Designing a minibinder for a putative ATPase with chaperone activity

A cysteine sits among leucines and an isoleucine on a helical stretch of the target, a putative ATPase with chaperone activity from the Terrabacteria group. This largely nonpolar patch, with the loop and strands beside it, is the site for a 64-residue binder built from two helices. All structures and binding outcomes here are computational predictions, and none has been measured.

Target sequence: MFESNKGVEQNVPMSYNLLLVGPPGLGKTLLATCLPGIMPNMTIHESYEVTKIYSIAGQLKRESGLVEERPFRAPHHTITATALIGGGAQIPRPGECSLSHGGILFLDEIPEFSRHVLEVLRQPLESGVVTIGRYKQVFTFPARFLLIGSCNPCPCR

Starting binder: SGLSPEERRRRKMARLHRAAVRRARRYVERRRREEPGISEARLLAEGLREAAEHLAEIEEELRQ

The predicted pose of the binder on its target:
């Protein structure tokens, strides 16, 4: 059970590409993890971009070379805005938005996420990039991802 | 079998996941050929529906 491009949920200040509606459990998450395999294969350019991001983040598997599979990120609802957008003291590190570049950012149980966290996602969704400032320097990371949310069925009483 | 019950269940779920993905991907590839102008969002939503239907069919068969 899911809704595609249902428009912006006004009580949750963000646009979802897809919203999965269903009871708690593994079904919605399992279904969301199908998306990387359903989407077209990454182009060589996309693979280079994803590989660079993961290399900078220190999460690249050494034996793989280029990342060929579309990323799937599912941060816990307690995630901070800094962890979503990225940051760092001296050299900024990419956050979950950029780690989702070329792939999917899955927000399981959207109502549990803080309003502030959901609001900071608006800019990356609209622009496809995140910009991190530190000590007057600005670093820009790509962040073009498919936003997938999930929630329980409507609590219409 | 030399596998624990939990490992056996994980492997079964992985196989079911791969099967659902393959079915949905075939559907999406065919749908894209039939309607080249279909929006990516709609295409992916239809693909997820196919995956969900496949998973539901397997669950029903296992109960019988």

At the start, the binder's first helix places H17 and V21 around target C34, A24 and V28 against target I38, and R25 at the loop that follows. Its second helix lays L44, L48, R49, A52 and L55 across target F2, L30, L31, L35 and M39. Every replacement is in the binder, and each mutant is compared with the baseline, meaning the best design so far.

What does R9Y+A24G+R49A+L55M do to the starting design?

Result: The modelled interface improves, and this mutant becomes the baseline. In the second helix, M55 keeps the leucine's contact with target L30 and adds L31, plausibly because a flexible methionine can settle between the two. Elsewhere contacts thin out: G24 only grazes target I38, A49 gives up target F2, and L44 loses target L35. Position 9 has no steady contact before or after. No single replacement can be given the credit.

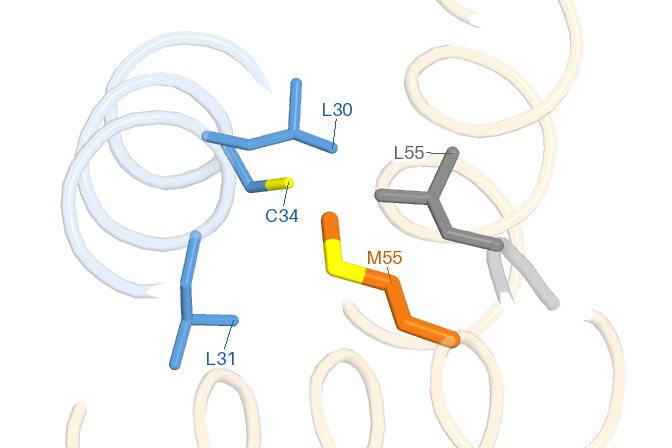
L55M beside target L30, L31 and C34, with the old side chain in gray, the new one in orange and target residues in blue. These views use one predicted model apiece and draw its polar contacts as dashes; the text follows the consensus of the predictions, so the two can differ.

How does the new baseline respond to L16F+R25Y+A41V+L48P?

Result: Predicted affinity falls sharply, and the binder cannot be placed with confidence. In the baseline, R25 hydrogen-bonds to target N41 and the backbone of G37 and M39, a pattern tyrosine is unlikely to reproduce. Proline probably distorts the second helix just where L48 meets target L31 and L35. L16's contact with target L30 is also at stake.

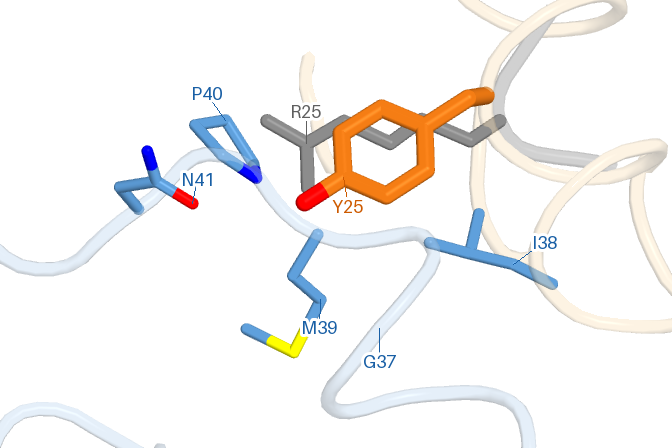
R25Y, laid onto the baseline's pose, near target G37, M39 and N41.

What about L16I+G24V+V28A+E59M?

Result: These replacements are predicted to destabilize the complex greatly, leaving no reliable pose. G24 lies close to target I38, so a branched valine may crowd the first helix away. The baseline's L16 and V28 touch target L30 and I38 respectively, while E59 has no regular partner.

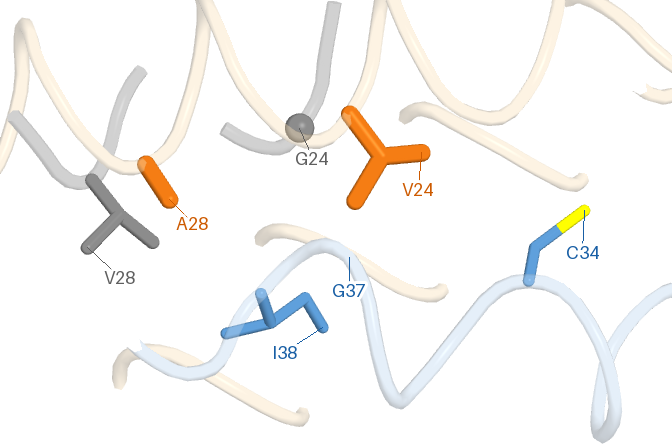
G24V and V28A with target C34, G37 and I38.

How does V21K+R32E+L48I+A51I fare?

Result: The predicted effect is strongly negative. I48 retains target L31 and L35, and I51 turns the alanine's light touch into packing against target L31, C34 and I38. However, K21 keeps target C34 but loses G37, and E32 loses the arginine's slight contact with target P40. H17 and R25 also lose their hydrogen bonds to the backbone of target T33 and M39, respectively. The added bulk may keep the first helix from seating properly.

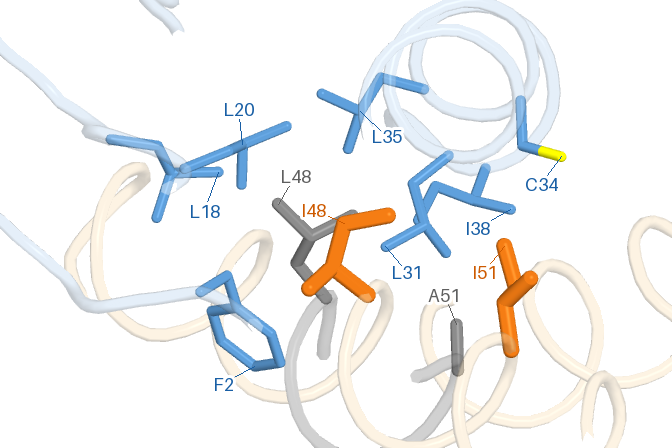
L48I and A51I among target L31, C34, L35 and I38.

What follows from R25Q+R32K+E40D+M55N?

Result: The modelled interface deteriorates badly, and the binder's position becomes uncertain. Glutamine is shorter than R25 and lacks its charge, while asparagine is a polar substitute for the methionine covering target L30 and L31. These seem likelier causes than the conservative changes at R32 and E40, which only skim target P40.

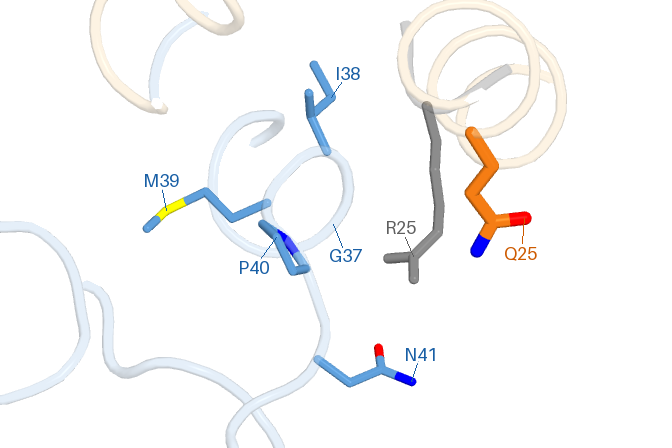
R25Q, superimposed on the baseline's pose, by target G37, M39 and N41.

Where does V21I+R25F+R32Q+R42T lead?

Result: The combination is computed to be highly unfavorable, with no trustworthy binding mode. Phenylalanine's side chain cannot make any of R25's hydrogen bonds. Isoleucine also adds volume where V21 fits against target C34 and G37. R32 and R42 had little or no contact to lose.

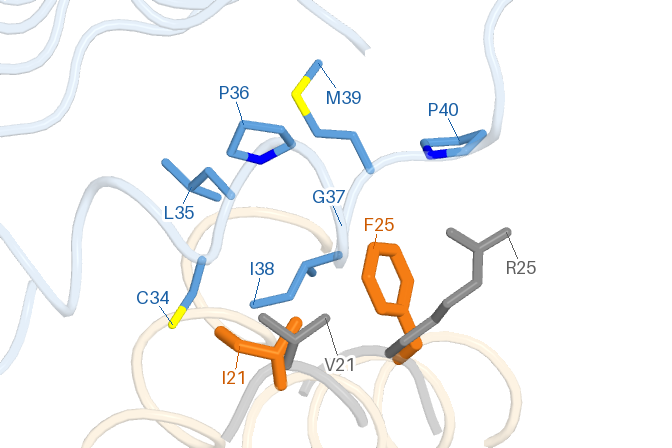
R25F and V21I, shown in the baseline's pose, along target C34, G37, I38 and M39.

What happens with R25Q+E35D+A45E+M55K?

Result: Predicted affinity drops steeply. Q25 touches target G37 and still hydrogen-bonds to its backbone, but the arginine's links to I38, M39 and N41 are gone. K55 merely brushes target L30 and leaves L31. E45 presses against target L18, which alanine hardly reached, bringing a charge to a nonpolar side chain. The binder's loop position 35 makes no steady contact either way.

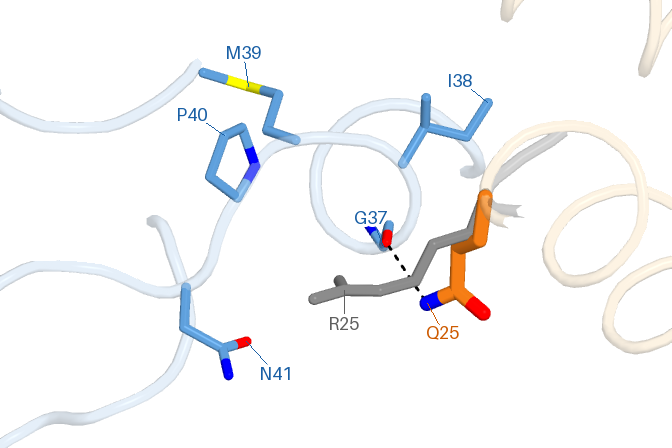
R25Q facing target G37, I38, M39 and N41.

What is the effect of L16V+A20Y+A45S+L48K?

Result: The mutant is predicted to destabilize the complex severely, and its docking is unresolved. L48K puts a charge where leucine lay against target L31 and L35, which would be costly to bury. A20Y brings a large ring to a position already skirting target C34. The replacements at L16, by target L30, and A45, near target L18, may contribute too.

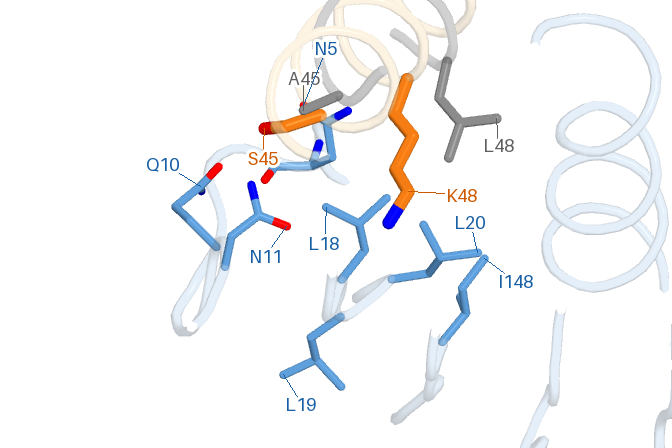
L48K and A45S, laid onto the baseline's pose, near target L18, L19 and L20.

How does the binder take H17S+L44I+E46L+A52E?

Result: The predicted effect is large and negative, and no dependable pose emerges. H17 rests against target L30, T33 and C34 and hydrogen-bonds to T33, including its backbone. Serine is probably too short for both jobs. A52E also introduces an acid beside target L31, and L44I reshapes the side chain that meets target M39.

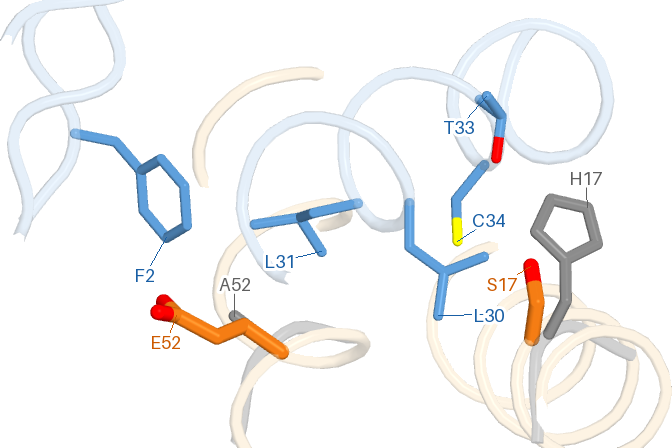
H17S and A52E with target L30, L31, T33 and C34.

What comes of A45T+L48D+A49D+M55V, all in the second helix?

Result: Predicted affinity falls a long way, without a clear placement for the binder. Aspartate suits helices poorly and, at position 48, would face the nonpolar target L31 and L35, with another acid next door at 49. Valine may also lack M55's reach toward target L30 and L31.

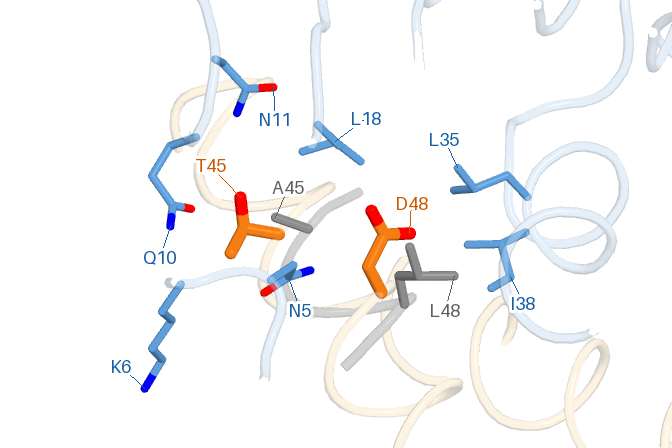
L48D and A45T, overlaid on the baseline's pose, with target L18, L35 and I38.

What does R32I+A41S+L48M+M55W change?

Result: The modelled interface deteriorates greatly, and the binder shifts on the target. M48 keeps target L31 and L35 and adds F2, but W55 holds only target L30, which H17 no longer touches. S41 comes lightly against target S4, N17 and L18, while I32 loses the slight contact with target P40. A rigid tryptophan may fit this spot less well than methionine, though its part is not isolated.

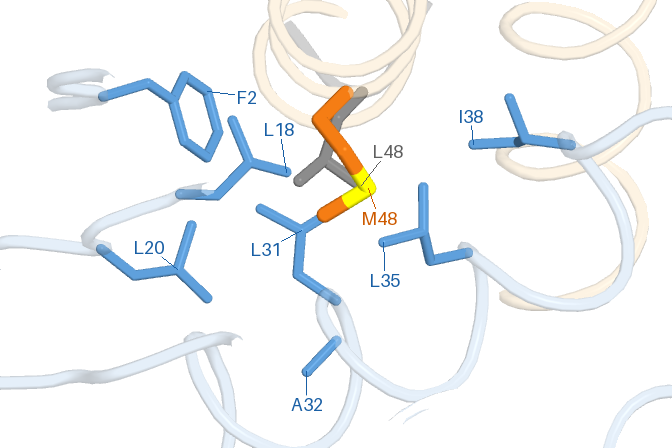
L48M among target F2, L31 and L35.

What is the outcome of H17Y+E40Q+R42Y+E46L?

Result: This set is computed to be very unfavorable, and the model offers no convincing pose. H17 is the only replaced residue with substantial target contact, making it the main suspect. Tyrosine keeps a ring, but its polar group lies farther out and probably cannot repeat the hydrogen bonds to target T33.

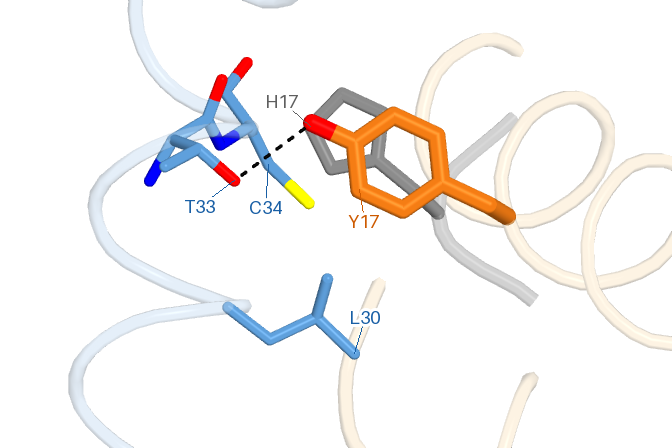
H17Y next to target L30, T33 and C34.

How does V28L+A41L+R42Y+L44H compare with the baseline?

Result: Predicted affinity is much lower. L28 still meets target I38, H44 still meets target M39, and L41 gains target N17 and L18, which alanine did not steadily touch. Position 42 has no stable contact before or after. These contacts do not explain the decline, although histidine may be too polar a partner for methionine.

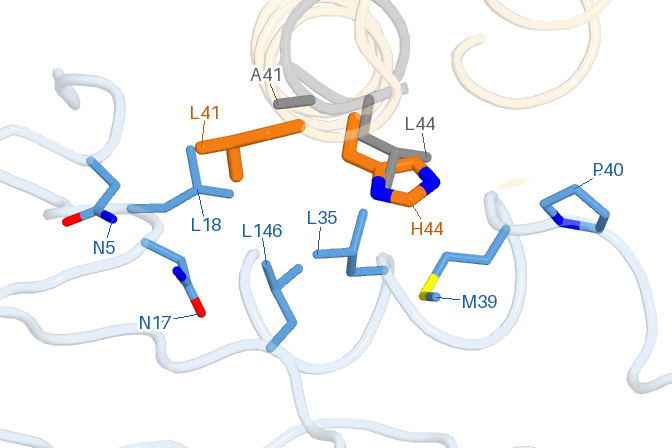
L44H and A41L near target N17, L18, L35 and M39.

And H17F+V28Y+E40T+L44F?

Result: The mutant is predicted to destabilize the complex heavily, and its orientation is left in doubt. Phenylalanine resembles H17 in shape but has no ring nitrogens to bond with target T33. The new rings at 28 and 44 may also be too bulky where valine met target I38 and leucine met target M39.

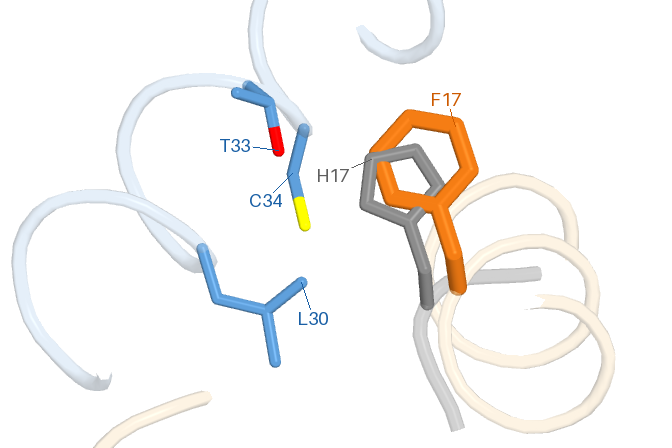
H17F, placed in the baseline's pose, against target L30, T33 and C34.

What does the model make of R25Y+A41V+A45G+A51E?

Result: The predicted effect is again strongly negative, with no credible docking. The arginine that bonds to target G37, M39 and N41 is removed once more. A51E adds a charge close to target L31 and I38, and glycine at 45, near target L18, may loosen the second helix.

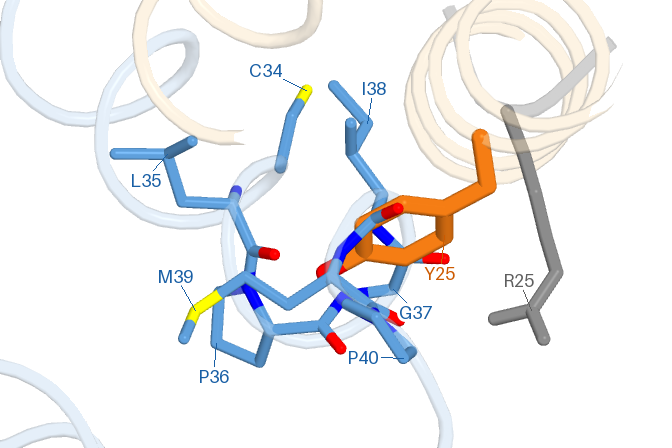
R25Y, laid onto the baseline's pose, beside target G37, I38 and M39.

What happens under A41Y+R42S+L48H+A49N?

Result: The modelled interface deteriorates by a wide margin, despite new contacts. Y41 reaches target N17 and L146. H48 keeps target L31 and L35, adds F2 and hydrogen-bonds to the backbone of L31. N49 bonds to the backbone of target F2, and position 42 still has no steady partner. One possible reading is that these bonds do not repay the cost of burying a polar ring in place of L48.

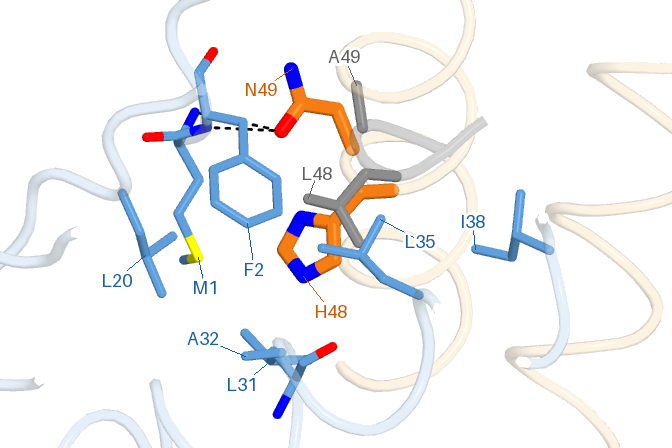
L48H and A49N with target F2, L31 and L35.

How does L16I+V28A+G47A+A52G fare?

Result: Predicted affinity rises, and these replacements are carried forward. I16 loses steady contact with target L30, while A28 and G52 only graze target I38 and L31, which their predecessors touched firmly. A47 brushes target I38 as glycine did, and L44 regains target L35. The contacts explain little of the gain, but smaller side chains may let the helices settle, and alanine at 47 may steady the second helix. L16I and V28A also accompanied G24V and E59M earlier, so suspicion for that decline now leans toward the latter pair.

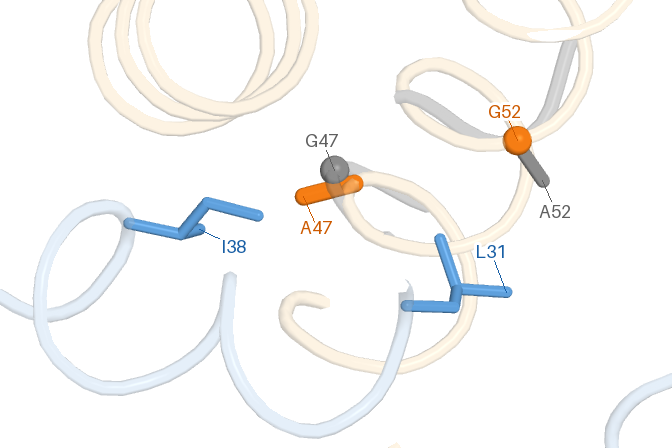
A52G and G47A near target L31 and I38.

This mutant is the best design overall, and its modelled interface is confident and far better than the starting one. It carries R9Y+L16I+A24G+V28A+G47A+R49A+A52G+L55M, and its A49 now lies against target F2.

Final binder: SGLSPEERYRRKMARIHRAAVRRGRRYAERRRREEPGISEARLLAEALAEAGEHMAEIEEELRQ

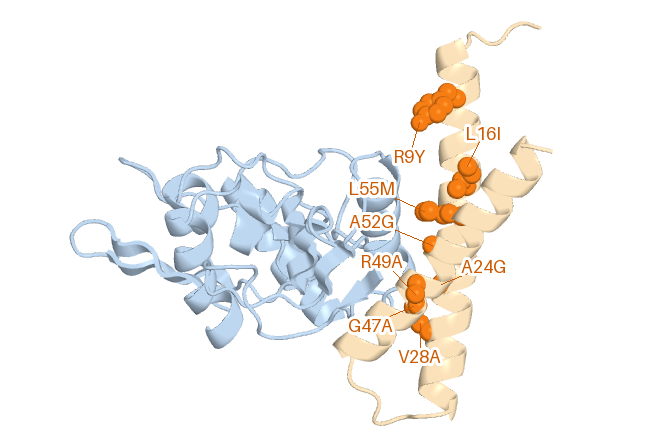
The whole final complex, with the target in pale blue, the binder in pale orange and side chains that differ from the start as orange spheres.

The predictions favor a nonpolar core held in place by hydrogen bonds from the first helix. There, histidine at binder position 17 bonds to target T33 while covering L30 and C34, a compact valine at 21 fits against target C34 and G37, and arginine at 25 ties together target G37, M39 and N41. On the second helix, they favor leucine at 44 for target L35 and M39, leucine at 48 for target L31 and L35, alanine at 49 beside target F2, and methionine at 55 for target L30 and L31. Small residues suit positions 24, 28, 47, 51 and 52, around target I38 and L31.

They argue against replacing H17, R25 or L48, putting charges against the target's leucines, or adding bulk simply to gain contacts. Because every mutant combines several replacements, these preferences are inferred from recurring patterns, and none is established for one position alone.